Fitting a helical minibinder to a VOC family protein

The site on this VOC family protein from Acidobacteriota poses a mixed chemical problem. Its strands and loops present aromatic and aliphatic side chains alongside charged ones, so a binder has to cover greasy surface without stranding polar groups. Here a 64-residue minibinder meets it with two helices.

Target sequence: MLEQTATATAPEQTQSHESIPHGTICWAELASKDVEAAKKFYTELLGWKLTGSQAAGMNYTEIVVGDKHIGGMYQITEECGGGEMPSHWMSYVAVDDVDASARRTEELGGTVRVPPMDIPNVGRFCVINDPTGAAISLVKLSGA

Starting binder: DDKIERLLDFAKKFLEEAKKEVEELEKKGDSEESKKDLRAIFLLVTGVLGIIYETYYFYKEKNQ

Folding the sequences together gives this model.
């Protein structure tokens, strides 16, 4: 089994649809109250390359290090509770079965905040809190 | 209360619009640009719904 140097935190490589191993932190995402200020800060601090996404008609920025897309950023808007939520990072962890992981979360003392939901042909996700109140997203991409 | 209802309504509409956009992208074929856009939709939906549900719980706790 060759899993070395495979970018466990990166999205799919090249044209392959290889699955990401269960438990891998595979994406980091910034929800920002001022995403333009954040772009400037992290570009100056870390030298990140930033690319925009255009197909959804939504503003989503991906973070690129080398040839790997490792995360994203987006603007918190008023419609989604922009006055209440501070800017924050969200980690995404790949899991084999989102529904099983959500059930296990509650058995282990965590809380499911966003129940398992599906975007057909793209992926399935949920958002949980661990027992200490820290949030994390659990995801399974289709074809992975 | 009215804010809570609007948040849940927005979450539902946002998810449905995202599903429709996915369907339209799938009709355009399977390209690297389409895959990037599908990924962005999925990640944005996950993040936005996360914020909405956290805000909903915040208000729900204050009103109970």
């Amino acid at each position: 089994m060759l899993e070395q140097t495979a970018t466990a935190t990166a999205p799919e490589q090249t044209q392959s649809h290889e699955s990401i191993p269960h438990g891998t932190i595979c994406w980091a995402e910034l929800a920002s109250k001022d995403v333009e200020a954040a772009k400037k800060f992290y570009t100056e601090l870390l030298g990140w390359k930033l690319t925009g996404s255009q197909a959804a008609g939504m503003n989503y920025t991906e973070i690129v290090v080398g040839d790997k897309h490792i995360g994203g950023m987006y603007q918190i808007t008023e419609e989604c509770g922009g006055g209440e939520m501070p800017s924050h990072w969200m980690s995404y962890v790949a899991v084999d079965d989102v529904d099983a992981s959500a059930r296990r979360t509650e058995e282990l003392g965590g809380t499911v905040r966003v129940p398992p939901m599906d975007i057909p042909n793209v992926g399935r996700f949920c958002v949980i809190n661990d027992p200490t109140g820290a949030a994390i997203s659990l995801v399974k991409l289709s074809g992975a | 209360d009215d804010k809570i209802e609007r948040l849940l309504d927005f979450a539902k509409k946002f998810l449905e619009e995202a599903k429709k956009e996915v369907e339209e992208l799938e009709k355009k074929g399977d390209s690297e640009e389409s895959k990037k856009d599908l990924r962005a939709i999925f990640l944005l939906v996950t993040g936005v719904l996360g914020i909405i549900y956290e805000t909903y719980y915040f208000y729900k706790e204050k009103n109970q």

All structures are computed, and every change in binding reflects a model's prediction rather than a measurement. Each round alters the running best, initially the starting binder. Target residues are labelled as such, and all others are the binder's.

Q: Is I51→A expected to enhance or reduce affinity?

A: A large reduction is expected. I51, on the second helix, nestles among target Y74, I76, C80, M85 and H88. Alanine probably leaves that pocket underfilled, and the model cannot place the variant confidently.

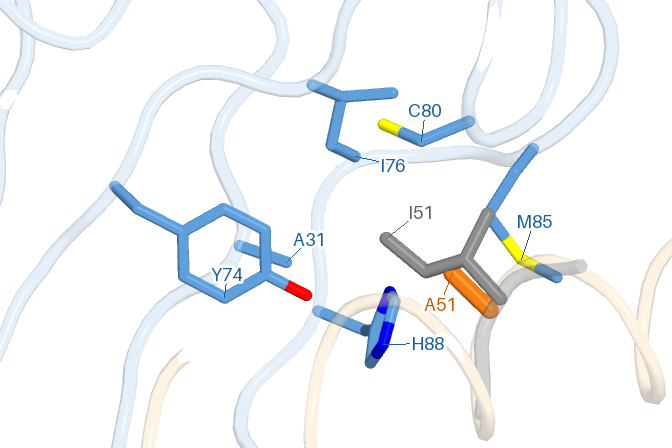
I51→A near target Y74, M85 and H88, with the old side chain gray, the new one orange and target residues blue. Each close-up shows one of several predicted models, with close polar atoms joined by dashes; some don't hold up in repeat predictions, and the text doesn't count them.

Q: How does K3→A/F10→I compare with the running best?

A: It probably falls far short. On the first helix, K3 forms a salt bridge with target E84 and F10 rests against target E79. With the charge and ring both gone, no reliable pose emerges, and either loss could be responsible.

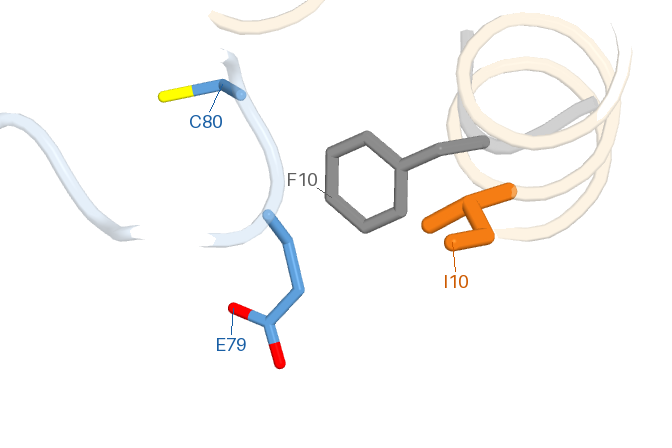
F10→I, overlaid on the earlier pose, near target E79 and C80.

Q: In which direction does V22→F/L38→I push binding?

A: Steeply downward, the model predicts. V22 and L38 reach target V122 from opposite helices, and V22 also touches target I119. A bulky ring or a shifted branch may crowd this junction, but the variant's placement is too uncertain to tell.

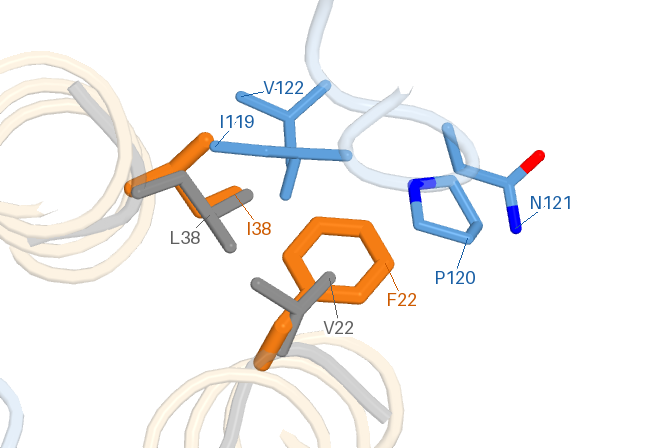
V22→F/L38→I beside target I119 and V122.

Q: Does L49→I/I51→A show enhanced affinity over the running best?

A: No, predicted affinity is greatly diminished, with no dependable pose. L49 normally covers target V114, M117 and F125. I51→A is already costly alone, so this says little about isoleucine at 49.

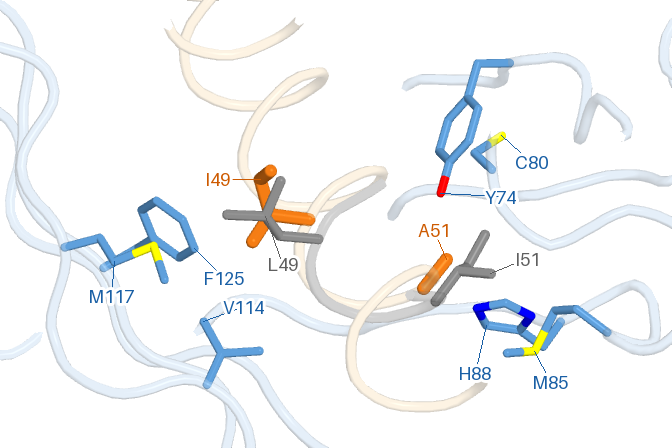
L49→I/I51→A among target Y74, M85, V114 and F125.

Q: Is K19→S/L43→E expected to strengthen or weaken binding?

A: It is expected to weaken it. S19 gives up the lysine's contact with target P120. L43 lies against target W27, Y60 and Y92, whereas E43 loses target Y92 and brings its negative charge near target E29, a likely repulsion. Nearby, F42 and V45 slip off target F125.

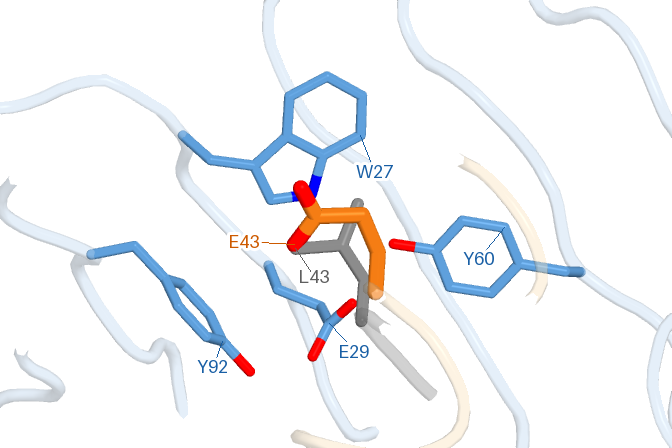
L43→E with target W27, E29, Y60 and Y92.

Q: How does A40→S fare against the running best?

A: It probably does much worse, and its position on the target becomes uncertain. A40 sits against target Y60. Serine adds only a hydroxyl, which may be hard to satisfy beside that ring.

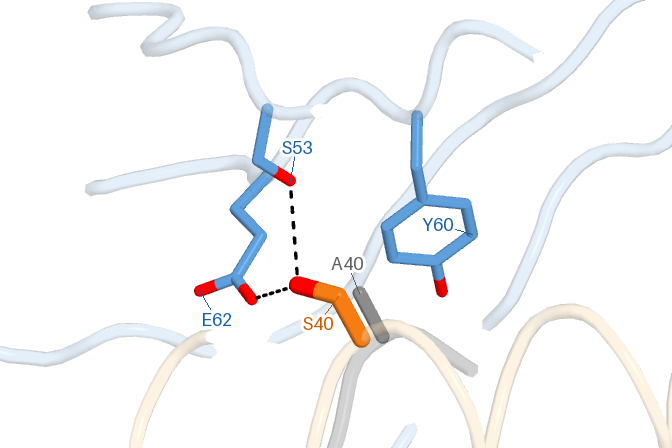
A40→S near target S53, Y60 and E62.

Q: Which way does E54→Q move binding?

A: Sharply downward in the prediction. E54 touches target M85 and forms a salt bridge with target R113. Neutral glutamine merely leans on the arginine, while L49 loses target V114 and M117. The cost may include this looser packing as well as the lost charge pair.

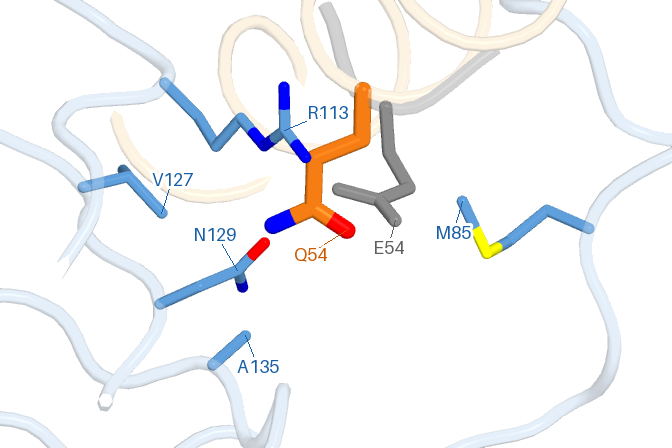
E54→Q near target M85, R113 and N129.

Q: Does F42→Q bind more tightly than the running best?

A: No, computed binding is far weaker, without a trustworthy pose. The F42 ring nests among target I119, V122, G123, R124, F125, V139 and L141. A polar amide is presumably a poor filling for this largely hydrophobic pocket.

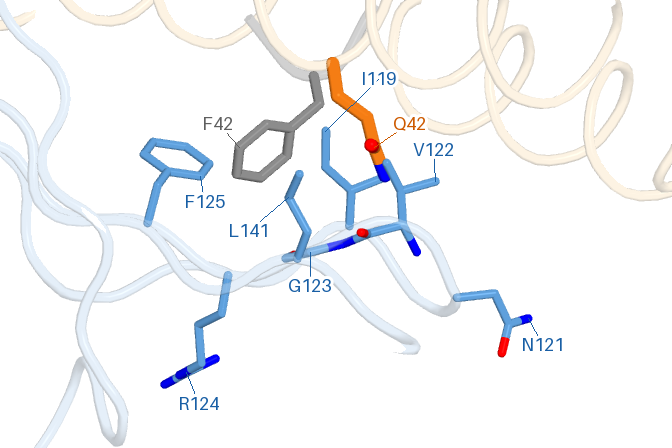
F42→Q, overlaid on the earlier pose, among target I119, F125 and L141.

Q: Is R39→L expected to raise or lower affinity?

A: It is expected to raise it, and L39 carries forward. Arginine lies against target W27 and pairs with target E62. Leucine gives up both and meets target L141, at the edge of the F42 pocket. Extending that hydrophobic patch seems worth more than the salt bridge.

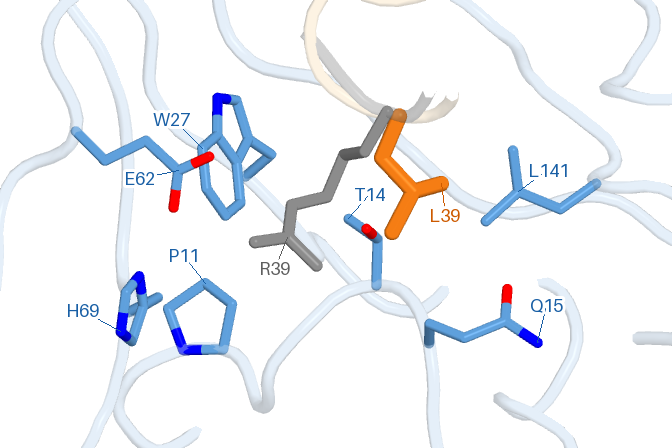
R39→L with target W27, E62 and L141.

Q: How does E21→Q/V48→R measure up to the running best?

A: It probably underperforms badly. E21 touches target A55 and hydrogen-bonds to the backbone of target A56, while V48 lies against target M58 and Y74. Forcing a long, charged arginine into valine's place is a plausible cause, though neither replacement is isolated and no clear pose emerges.

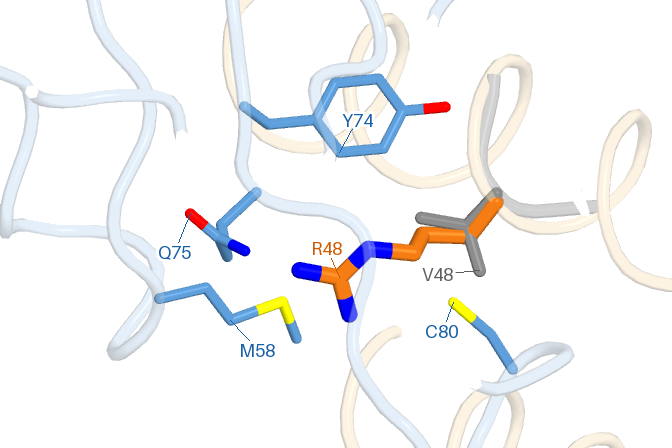
V48→R near target M58, Y74 and C80.

Q: In which direction does L15→Y/E54→N shift binding?

A: Upward, by the model's estimate, and both replacements are kept. L15 only grazes target I119, but tyrosine settles against target M117 and I119 and hydrogen-bonds to the backbone of target D118. N54 trades the salt bridge for hydrogen bonds to target R113 and N129, so a charge at 54 is not indispensable. Elsewhere, K36 gains a hydrogen bond to target T51, while Y53 loses target P115 and M117. Neither replacement can claim the gain alone.

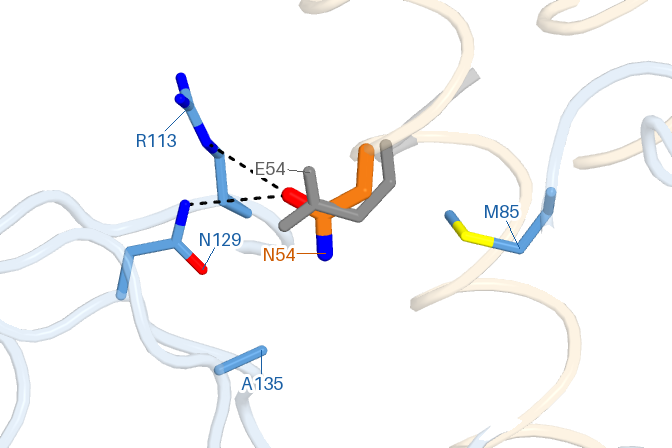
E54→N near target M85, R113 and N129.

Q: Does F42→D/Y53→F improve affinity over the running best?

A: No, predicted affinity drops steeply and the pose becomes unreliable. Y53, against target R113 and V114, loses just a hydroxyl. Aspartate puts a charge in the F42 pocket, making it the likelier cause given the glutamine result.

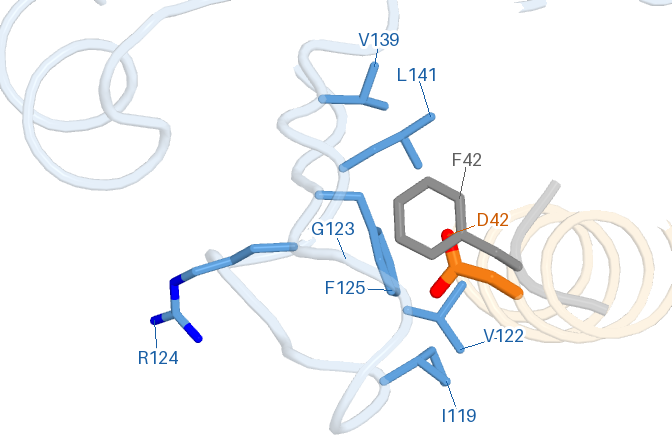
F42→D, overlaid on the earlier pose, among target V122, F125 and V139.

Q: Is E21→Y/E61→I expected to help or hinder binding?

A: It is expected to hinder it greatly. Y21 rests on target A55 and A56 but forfeits the backbone hydrogen bond. I61 abandons the glutamate's salt bridge to target R113, and Y15 loses target I119. The new packing apparently cannot cover these losses.

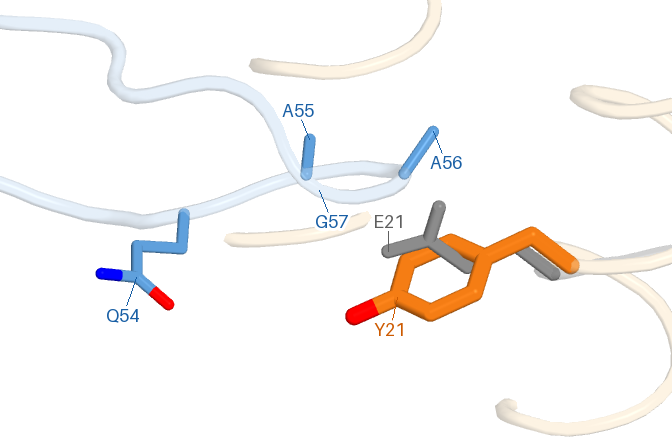
E21→Y beside target A55 and A56.

Q: How does I41→K/G47→V stand against the running best?

A: Probably far below it, with no convincing placement. I41 touches target A55, and the G47 backbone hydrogen-bonds to target Y74 and Y92. So close an approach may leave no room for valine, though the new lysine could also hurt.

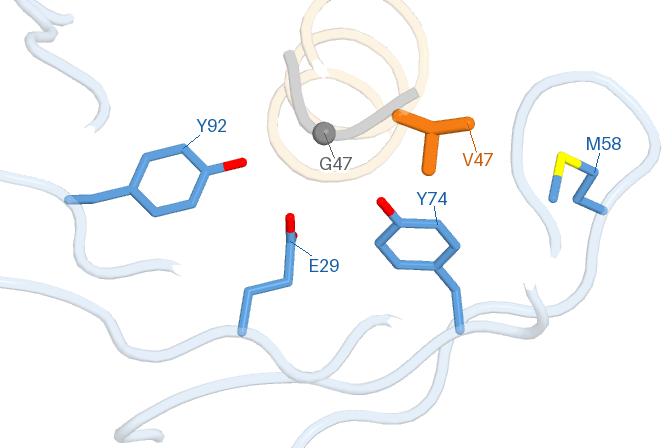
G47→V, overlaid on the earlier pose, near target Y74 and Y92.

Q: Which way does L44→M/G50→P push binding?

A: Far downward in the model, which finds no secure pose. L44 fits against target A55, M58, Y60 and Y74, while G50 just brushes target V114 and V127. Proline lacks the backbone NH that a helix needs, so it may distort the second helix and mask methionine's effect.

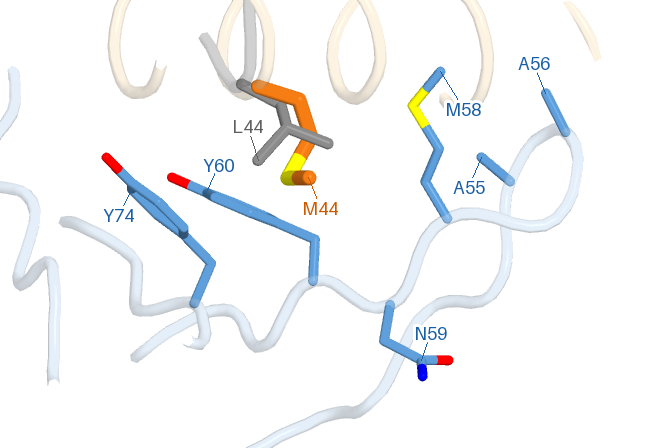
L44→M among target M58, Y60 and Y74.

Q: Does L39→M/N54→V show higher affinity than the running best?

A: No, it is predicted to be much lower. M39 keeps the contact with target L141. V54 touches target M85 and R113 but cannot make asparagine's hydrogen bonds to target R113 and N129, which points toward position 54 without proving it.

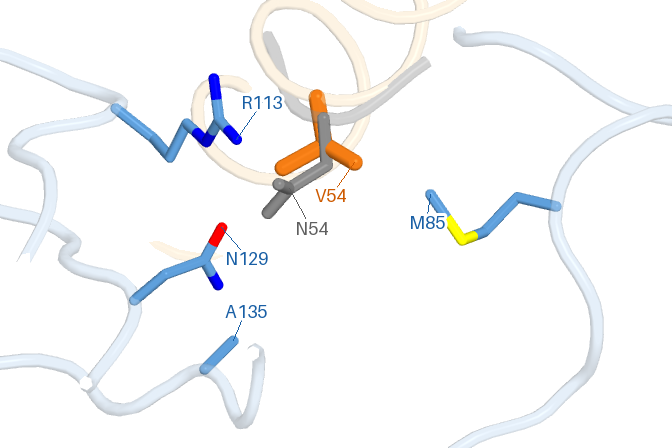
N54→V near target M85, R113 and N129.

Q: Is T46→V/I52→T expected to enhance or reduce affinity?

A: It is expected to enhance it, and both carry forward. V46 meets the same target Y92 and F125 as threonine, with a methyl replacing the hydroxyl, which plausibly suits those rings. T52 mostly withdraws from target C80 as I51 regains it. L49 loses target F125 and N54 its hydrogen bond to target R113, so the contacts explain this joint gain only partly.

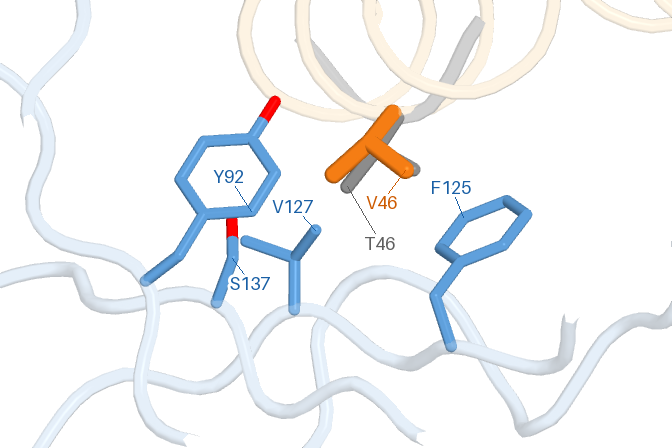
T46→V beside target Y92 and F125.

Q: How does L38→M compare with the running best?

A: It probably matches it, and L38 stays. Both side chains rest on target V122, so flexible methionine appears to do the same job.

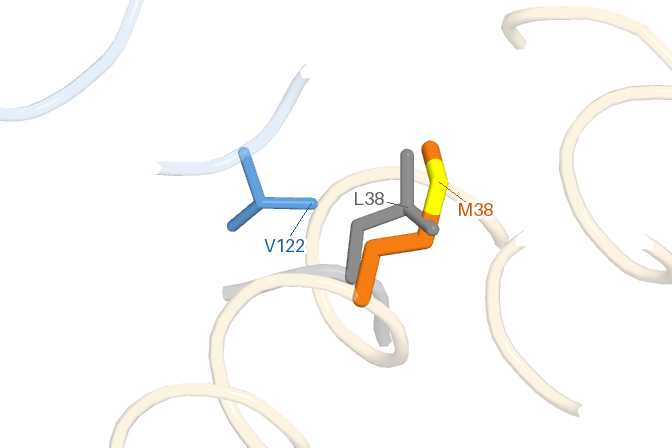
L38→M beside target V122.

The best design overall carries L15→Y/R39→L/T46→V/I52→T/E54→N. It is predicted to bind far better than the starting binder, with a confidently modelled interface.

Final binder: DDKIERLLDFAKKFYEEAKKEVEELEKKGDSEESKKDLLAIFLLVVGVLGITYNTYYFYKEKNQ

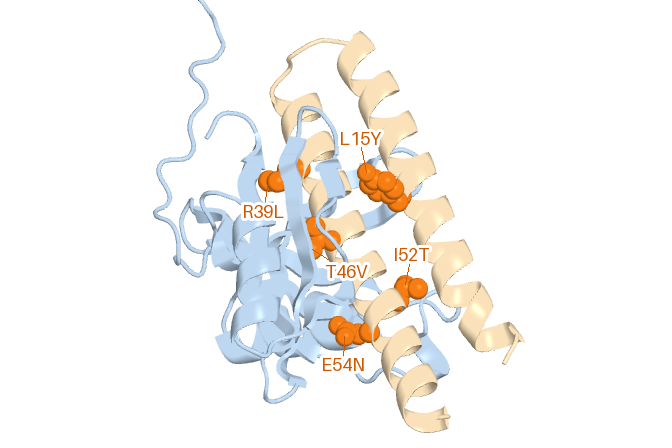
The final complex, with the target pale blue, the binder pale orange and side chains that differ from the start as orange spheres.

For this target, the predictions favor a hydrophobic face on the second helix. They support an aromatic F42 in the pocket around target F125, a full-sized aliphatic I51 by target Y74 and M85, and a small, nonpolar A40 against target Y60. Leucine at 39 extends this face to target L141, and leucine or methionine serves at 38. L43, L44 and V46 cover the target's aromatic rings, with G47 allowing a close approach, though these are tested only in pairs.

Around that core, the best design uses Y15 to reach target M117, D118 and I119, keeps E21 beside target A56, and meets target R113 with N54 and E61. Position 54 seems particular about its polar group, since glutamine fares poorly. The predictions argue against shrinking I51 or making 40 or 42 polar and, less directly, against charges at 43 or 48, bulk at 22 or 47, and proline within the helix.